An aspartate on a surface loop of the target, an ASCH domain-containing protein from Pseudomonadota, meets positively charged side chains from both chains of an antibody Fv. Every structure here is predicted, and every binding outcome is computed from those structures rather than measured.

Target: MKALSIKQPWAWLIIHGGKDIENRTWHTRFRGRFLVHASQGMTRDYWRAASRFCEERVLSLPPFYSEADLLRGGIIGSVELVDSVDHSDSPWYVGDMGFVLRDPKPLPFIPCKGRLQFFDVPQEVTRQLRGSV

Starting design: VH: QVQLQQSGPRLVRPSQTLSLTCAISGDSDIIAYSKWSWIRQSPSRGLEWLGRTQFYDEEMNKYAVSVESRITVNPDTSRNQFTLQLNSVTPEDTALYYCARGIVFGGGRGEFDYWGQGTLVTVSS VL: QSALTQPASVSGSPGQSITISCTGTSSDIRNARRFHWYQQHPDKAPKVLLYEVNKRASGVSSRFSGSKSGNTASLTISGLQAEDQADYHCQSRNRDLRLVFGGGTKLTVL

Structure prediction before any mutation:
């Protein structure tokens, strides 16, 4: 089961906020459903960056969430990677590789360590997800 | 209007670290989803893109292969600026150094729309 | 060394048309949306001239046009004028998502 570590609030925005592009500086041939791992690291500047990003593009964060309410250091959902593009008209695209995402599904939080790029989750995580992905 | 103002030394000795700063002012700041790059120019190599940072996360940094073992580009959000650090310089790093803003929206109007004034850096003893 | 090859210099007389070439590999000139031309006058930073091969930046004369065929892009300046004397640089993004410039072409107007 593949996962990708994504910093908050971007991980939340993929699952709940309609973010349909994950931006990366590297290519992938991977396609299919992967687990969204909310990485442990977060700074006030990353929250400010996401807020400015959404304001400038007339996108909204839901009003009930703040930096302190976001889960980190584990799986928060799954999403389908359907394409990898070097151009997109999506307001979520920032100009490098865009991983095109569809069909986000929230999952119960499962703590686990993140890794760089796409990684395999421990078998224990896969067991907890049985019938939920 | 966006303005990029460079500062830093013009003479650096071999083996030392070259450090330059680019201050951003006007209708943009470093937190906006722009790409902030360093580019240098010399008679022998022409224009050479060295690297960039984008304020999103560290995974968005990218460096030219020729310098990737020696370069760091760092944002400083509190001062609305970003820096170049190039370690272990040699006379071959002598060049006119520019900072530049990259365009974040799909394709835009080229890759770089605003440039700093340039800083000529000489590496010699 | 640059991955994009340009002639070192080109010259022409006022009123003539000239063409500046930029040649790379297919991996270096693969995406027209990432291929651009810059004009640089002496002691100035480069400015975007054409973007996405053939689209003119704001304020750029229709005398400037661009094209791409195979692994070669071309910048054409018609009705050459003295103010066109400058350096011209092509720039692309390679397969590894790194930015590359051509070596530059000095245009002299005689």
């Amino acid at each position: 089961m593949k996962a990708l570590s994504i910093k908050q609030p971007w991980a939340w925005l993929i699952i709940h906020g309609g973010k349909d592009i994950e931006n990366r500086t590297w290519h992938t041939r991977f396609r299919g459903r992967f687990l969204v791992h909310a990485s442990q690291g977060m700074t006030r500047d990353y929250w400010r960056a996401a807020s400015r990003f959404c304001e400038e593009r007339v996108l909204s964060l839901p009003p009930f969430y703040s930096e302190a309410d976001l889960l980190r250091g584990g799986i928060i959902g799954s999403v389908e990677l359907v394409d990898s593009v070097d151009h997109s008209d999506s307001p979520w695209y920032v100009g490098d590789m865009g991983f095109v995402l569809r069909d986000p599904k929230p999952l119960p939080f499962i703590p686990c360590k993140g890794r760089l790029q796409f990684f395999d989750v421990p078998q224990e995580v896969t067991r907890q997800l049985r019938g939920s992905v | 209007q966006v303005q990029l103002q460079q500062s830093g030394p013009r003479l650096v000795r071999p083996s030392q670290t070259l450090s330059l700063t680019c201050a951003i002012s006007g209708d943009s700041d470093i937190i906006a989803y722009s790409k902030w790059s360093w580019i240098r120019q010399s008679p022998s190599r022409g224009l050479e893109w060295l690297g960039r940072t984008q304020f999103y996360d560290e995974e968005m940094n990218k460096y030219a292969v020729s310098v990737e073992s020696r370069i760091t580009v760092n944002p400083d959000t509190s001062r609305n600026q970003f820096t170049l650090q190039l370690n272990s310089v040699t006379p071959e790093d002598t060049a006119l150094y520019y900072c530049a803003r990259g365009i974040v929206f799909g394709g835009g109007r080229g890759e770089f729309d605003y440039w700093g004034q340039g800083t000529l850096v000489t590496v010699s003893s | 060394q640059s991955a994009l090859t340009q002639p070192a210099s080109v010259s022409g007389s006022p009123g003539q048309s000239i063409t500046i070439s930029c040649t790379g590999t297919s991996s270096d000139i693969r995406n027209a949306r990432r291929f651009h031309w810059y004009q640089q006058h002496p002691d100035k930073a480069p400015k975007v001239l054409l973007y996405e091969v053939n689209k003119r930046a704001s304020g750029v004369s229709s005398r400037f046009s661009g094209s791409k065929s195979g692994n070669t892009a071309s910048l054409t300046i018609s009705g050459l004028q003295a103010e066109d004397q400058a350096d011209y640089h092509c720039q692309s993004r390679n397969r590894d998502l790194r930015l590359v410039f051509g070596g530059g072409t000095k245009l002299t107007v005689l």

Antibody residues are marked HC (heavy chain) or LC (light chain), and unmarked residues belong to the target. Numbering runs sequentially along each chain.

That aspartate, Asp96, starts out in salt bridges with HC Lys35, HC Arg52 and LC Arg93. Nearby, HC Tyr33 lies on a hydrophobic patch formed by Trp10, Ala49, Phe53 and Val94. Each variant is compared with the baseline, the best design so far.

The first variant pairs HC E58F with LC N31K, and predicted affinity falls sharply. In the baseline, HC Glu58 only grazes Lys7, while LC Asn31 hydrogen-bonds to Asp86. The variant cannot be placed reliably on the target, so its contacts offer no explanation.

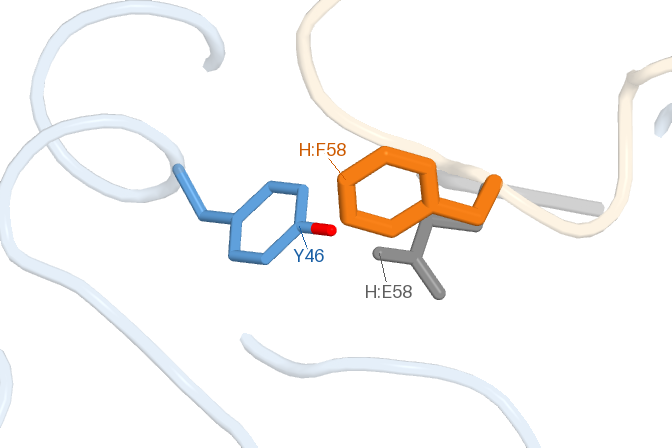
HC E58F near Tyr46, with the old side chain in gray, the new one in orange and the target in blue. In every panel, a dashed line is a polar contact in that particular model; a bond that most other predictions lack is treated as absent in the text.

HC D57R with LC R93H comes out far behind in the prediction. HC Asp57 normally rests against Lys7, and LC Arg93 holds Asp96 and the Gly95 backbone. No dependable pose emerges, but arginine could repel Lys7, and the shorter, mostly neutral histidine probably makes a poor partner for Asp96.

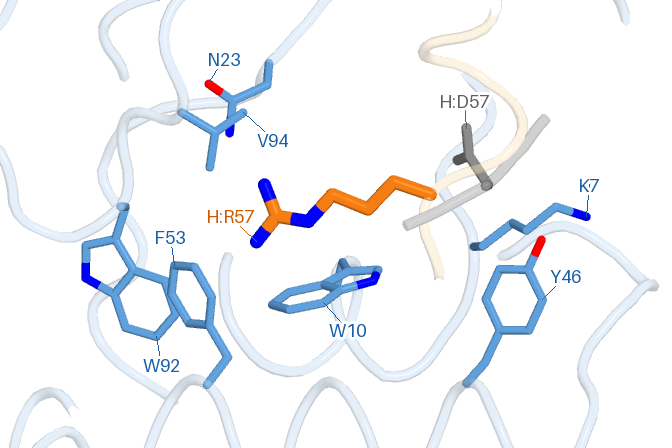
HC D57R, with target residues including Lys7, Trp10, Asn23 and Tyr46.

Combining HC E59W and LC R34A is predicted to diminish binding greatly. HC Glu59 pairs with Arg24 and makes a backbone hydrogen bond to Thr25, while LC Arg34 bonds to Tyr93 and the Gly95 backbone. The new arrangement is uncertain, though neither replacement can reproduce the old charged group.

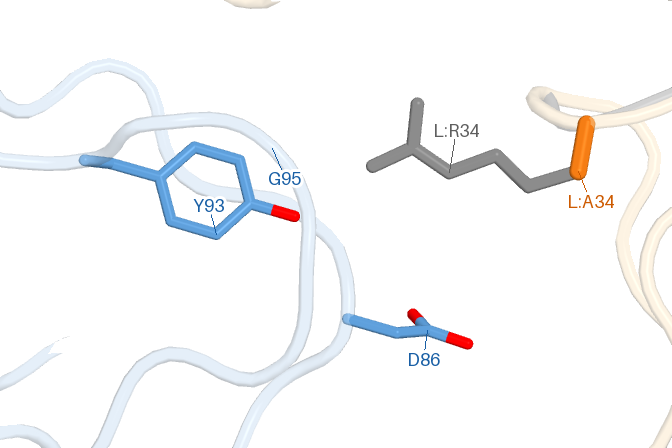
LC R34A beside Asp86, Tyr93 and Gly95, with the variant laid onto the earlier pose.

With HC I30F and HC M60F, predicted affinity rises. HC Ile30 has no consistent partner, whereas HC Phe30 reaches Glu56. HC Phe60 covers Asn23, Arg24 and Thr25 as the methionine does, perhaps more snugly with its rigid ring. Either change could supply the gain, which comes even though HC Glu59 releases Arg24 and Thr25 and LC Arg95 releases His27. Both changes enter the baseline.

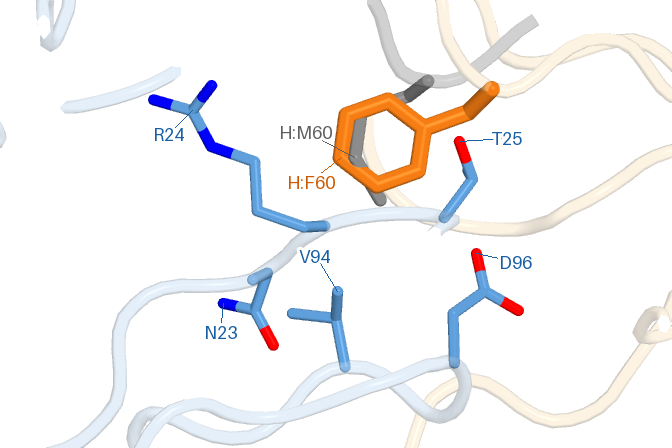
HC M60F with Asn23, Arg24, Thr25, Val94 and Asp96.

HC K35Q and LC L97F together lower predicted affinity steeply. HC Lys35 holds Asp96 and the Val94 backbone, but neutral glutamine finds no lasting contact. LC Phe97 keeps the leucine's packing against Asp96 and Met97 while losing Thr25, and the antibody shifts. Lost charge, added bulk or both may be responsible.

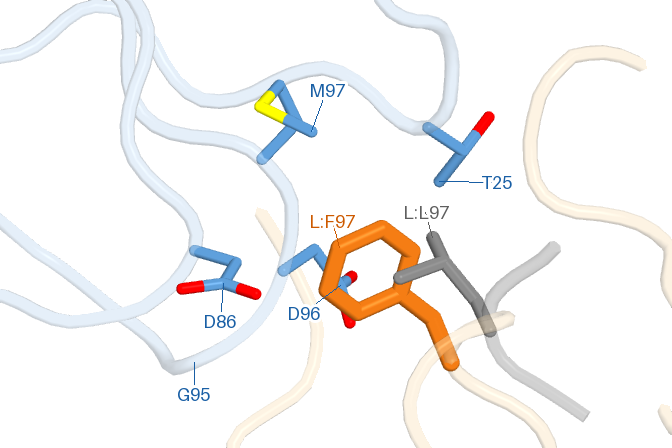
LC L97F among Thr25, Asp86, Gly95, Asp96 and Met97.

A variant carrying HC R52W and HC D57S finishes far behind in the prediction. The salt bridges from HC Arg52 to Asp96 and from HC Asp57 to Lys7 disappear. In the altered pose, tryptophan has no regular partner and serine merely brushes Leu116. These charge pairs plausibly help position CDR-H2.

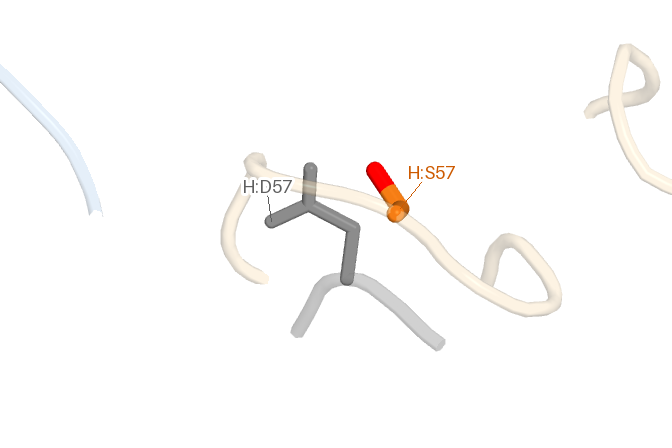
HC D57S, with the old binder laid onto the new pose and no target residue close enough to draw.

HC Y33M plus LC R93N is predicted to diminish binding. In this baseline, HC Tyr33 lies against Ala49, Arg52 and Phe53 and hydrogen-bonds to the Phe53 backbone. Methionine still finds hydrophobic neighbors in Trp10, Phe53 and Val94. LC Asn93, however, loses the arginine's hold on Asp96 and the Asp86 and Gly95 backbones, and the HC Lys35 salt bridge also goes. A looser grip on Asp96 is a likely contributor.

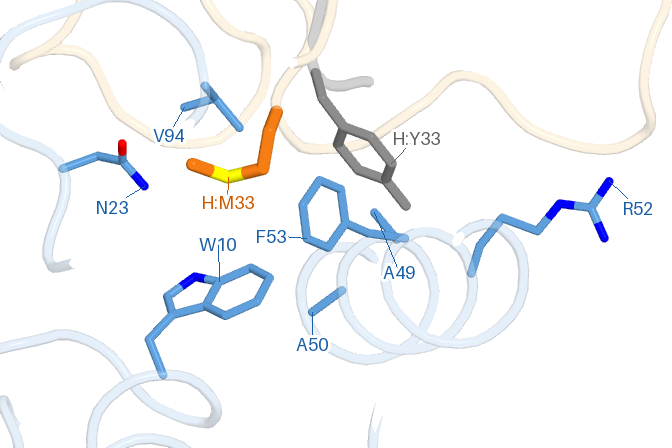
HC Y33M, with target residues including Trp10, Ala49, Arg52, Phe53 and Val94.

When HC K35L accompanies LC L97D, predicted affinity drops a long way. No trustworthy pose results. Leucine cannot make the lysine's polar bonds to Val94 and Asp96, and LC Asp97 would put a negative charge where leucine touches Asp96 and Met97, probably an unfavorable setting.

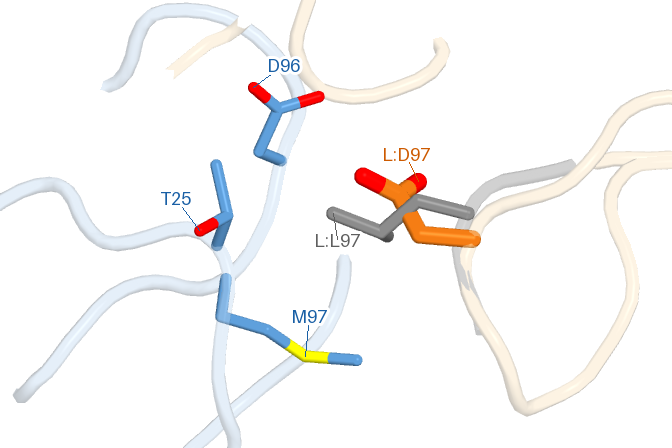
LC L97D against Thr25, Asp96 and Met97, with the variant laid onto the earlier pose.

LC N31P and LC R33S, both in CDR-L1, are predicted to diminish binding substantially. LC Asn31 only skims Asp86 here, but LC Arg33 packs against His87 and hydrogen-bonds to it. Neither replacement stays in contact. The pose moves and LC Arg93 loses Asp96, suggesting that this loop supports its neighbors' contacts too.

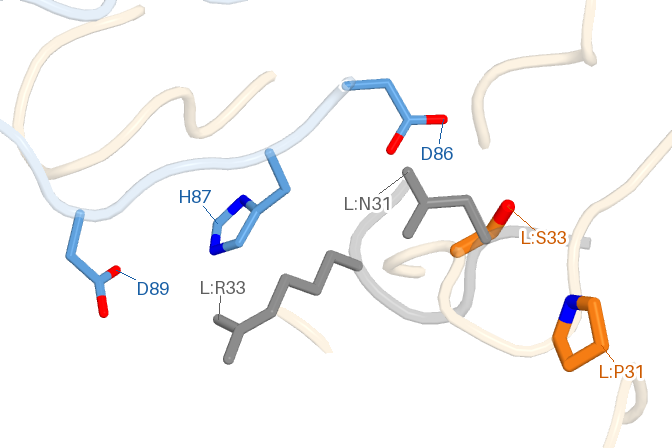
LC R33S and LC N31P near Asp86, His87 and Asp89.

HC A32V together with LC R33H is predicted to boost binding. HC Ala32 touches only Ala49, whereas valine nestles among Trp10, Tyr46, Ala49 and Ala50 and forms a backbone-to-backbone hydrogen bond with Ala49. Its extra methyl groups appear to fill hydrophobic space. LC His33 preserves the packing and hydrogen bond with His87, and LC Asn31 gains a bond to the Asp86 backbone. The changes cannot be credited separately, and both join the baseline.

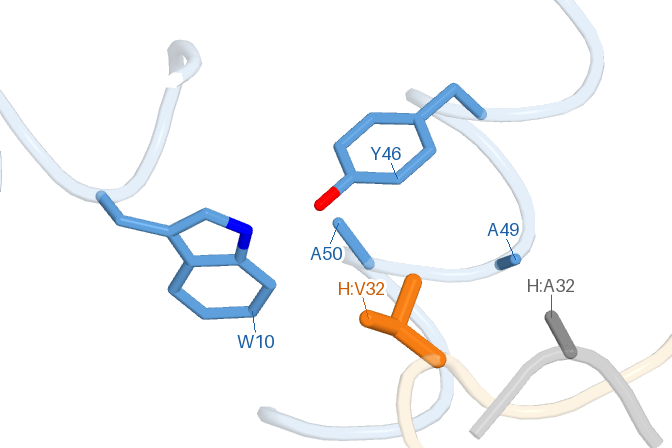
HC A32V among Trp10, Tyr46, Ala49 and Ala50, with the old binder laid onto the new pose.

HC K35F with HC Y56A falls far behind this baseline in the prediction. HC Lys35 bonds to the Val94 backbone, while HC Tyr56 spreads over Asp45, Tyr46 and Ala49 and bonds to Lys7 through its backbone. The variant's placement is unresolved, but losing a hydrogen-bond donor and a broad packing surface could each be costly.

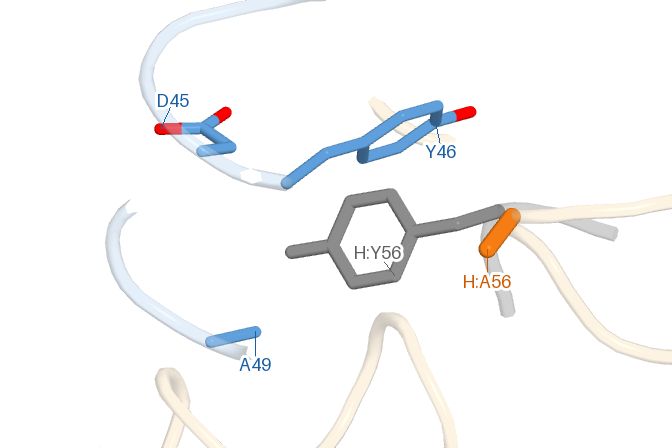
HC Y56A beside Asp45, Tyr46 and Ala49.

HC V104G and LC I29M leave predicted affinity essentially unchanged. The backbone hydrogen bond from HC Val104 to Arg57 vanishes, and neighboring HC Phe105 trades Arg57 for Val94. LC position 29 has no persistent contact in either form. The Arg57 contacts therefore seem replaceable, and the baseline stands.

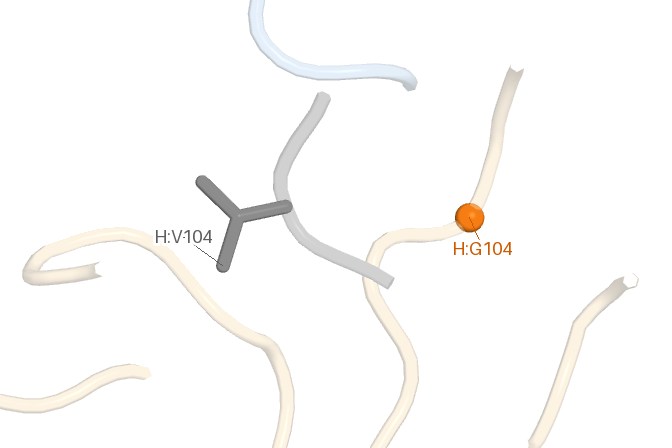
HC V104G, with the old binder laid onto the new pose and no target residue within drawing range.

For HC F60R with HC F105W, predicted affinity falls heavily. HC Arg60 abandons the phenylalanine's place on Asn23, Arg24 and Thr25, possibly repelled by Arg24. The larger ring at HC position 105 moves from Glu56 and Arg57 to Phe53. The whole pose shifts, separating HC Val32 from Ala49.

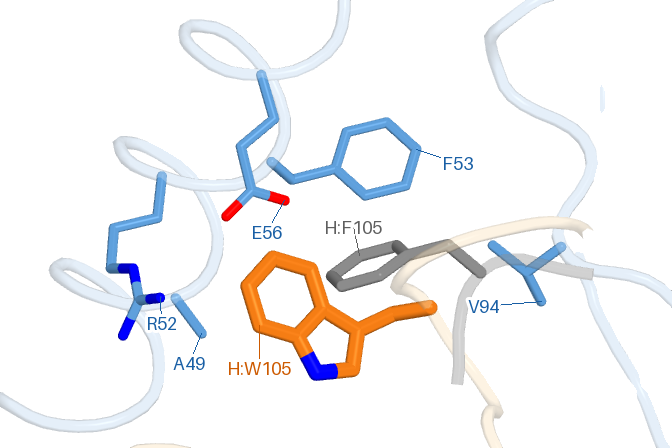
HC F105W with Ala49, Arg52, Phe53, Glu56 and Val94, the old binder laid onto the new pose.

Pairing HC D27P with HC D57G greatly diminishes predicted binding. HC Asp27 has only a glancing contact with the target's Arg52, but HC Asp57 forms a salt bridge with Lys7. No credible pose is found. Losing that bridge may matter, and proline and glycine could also reshape their loops.

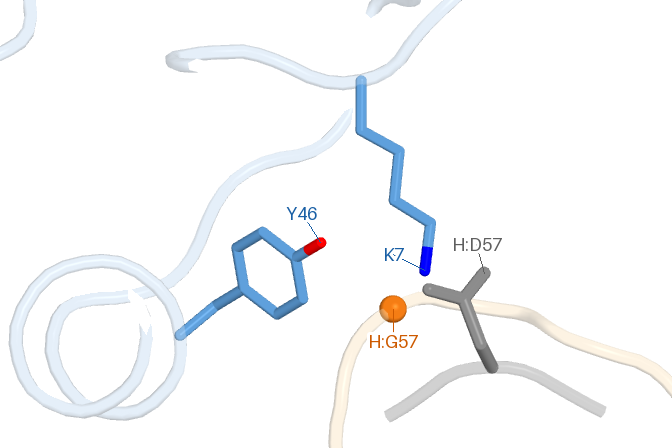
HC D57G near Lys7 and Tyr46, with the variant laid onto the earlier pose.

HC Y33R alongside LC L97F comes out a long way behind in the prediction. HC Tyr33 now sits against Trp10, Asn23, Phe53 and Val94, whereas arginine leaves that patch and scarcely reaches Glu56 and Arg57. LC Phe97 retains the leucine's partners and adds His27. A charge probably suits the hydrophobic patch poorly, although LC L97F appears in an earlier losing variant and may share the blame.

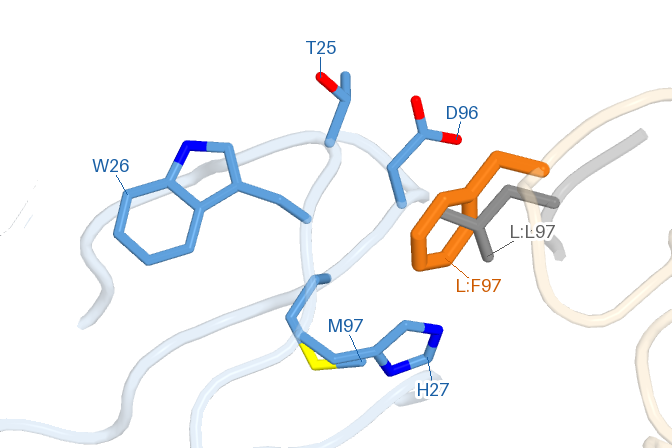
LC L97F with Thr25, Trp26, His27, Asp96 and Met97.

HC Y33F with HC F105Y comes out about level in the prediction. HC Phe33 stays on Trp10 and Phe53, exchanging Asn23 and Val94 for Tyr46, Ala49 and Ala50. HC Tyr105 packs against His87, Tyr93, Val94 and Gly95 in place of Glu56 and Arg57, and hydrogen-bonds to His87 and, through its backbone, Arg57. The added contacts bring no clear benefit, and neither change is kept.

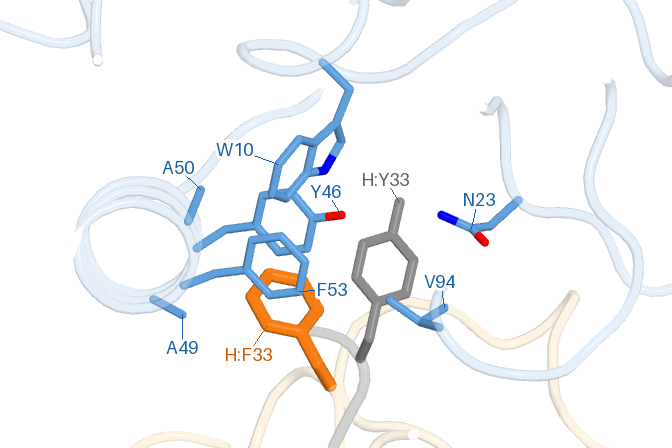
HC Y33F, with target residues including Trp10, Tyr46, Ala49, Ala50 and Phe53.

The best design overall carries HC I30F, HC A32V, HC M60F and LC R33H. It comes out far ahead of the start in the prediction, with an interface modelled at moderate confidence.

Final design: VH: QVQLQQSGPRLVRPSQTLSLTCAISGDSDFIVYSKWSWIRQSPSRGLEWLGRTQFYDEEFNKYAVSVESRITVNPDTSRNQFTLQLNSVTPEDTALYYCARGIVFGGGRGEFDYWGQGTLVTVSS VL: QSALTQPASVSGSPGQSITISCTGTSSDIRNAHRFHWYQQHPDKAPKVLLYEVNKRASGVSSRFSGSKSGNTASLTISGLQAEDQADYHCQSRNRDLRLVFGGGTKLTVL

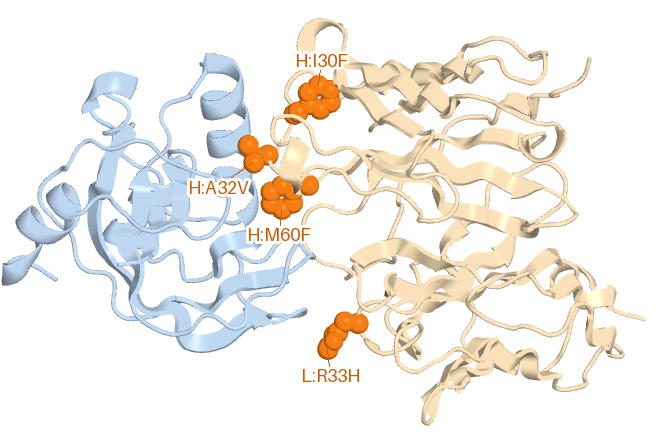
The final complex, with the target in pale blue, the binder in pale orange and side chains that differ from the start as orange spheres.

Because the changes come in pairs, preferences at single positions remain inferences. The predictions favor positive side chains around the Val94 to Asp96 loop, namely HC Lys35, HC Arg52, LC Arg34 and LC Arg93, with HC Asp57 facing Lys7. Opposite His87, they favor a residue at LC position 33 that can both pack and hydrogen-bond, such as histidine or arginine.

For packing, they favor a compact valine at HC position 32, tyrosine or phenylalanine at HC position 33 against Trp10 and Phe53, HC Tyr56 along the helix and LC Leu97 beside Met97. They also favor HC Phe60 over Asn23 to Thr25 together with HC Phe30, though the latter is not among the final contacts. CDR-H3 appears to allow some variation. What the predictions disfavor is stripping charge partners from Asp96 or Lys7, placing like charges beside Lys7, Arg24 or Asp96, and putting a charged side chain on the hydrophobic patch.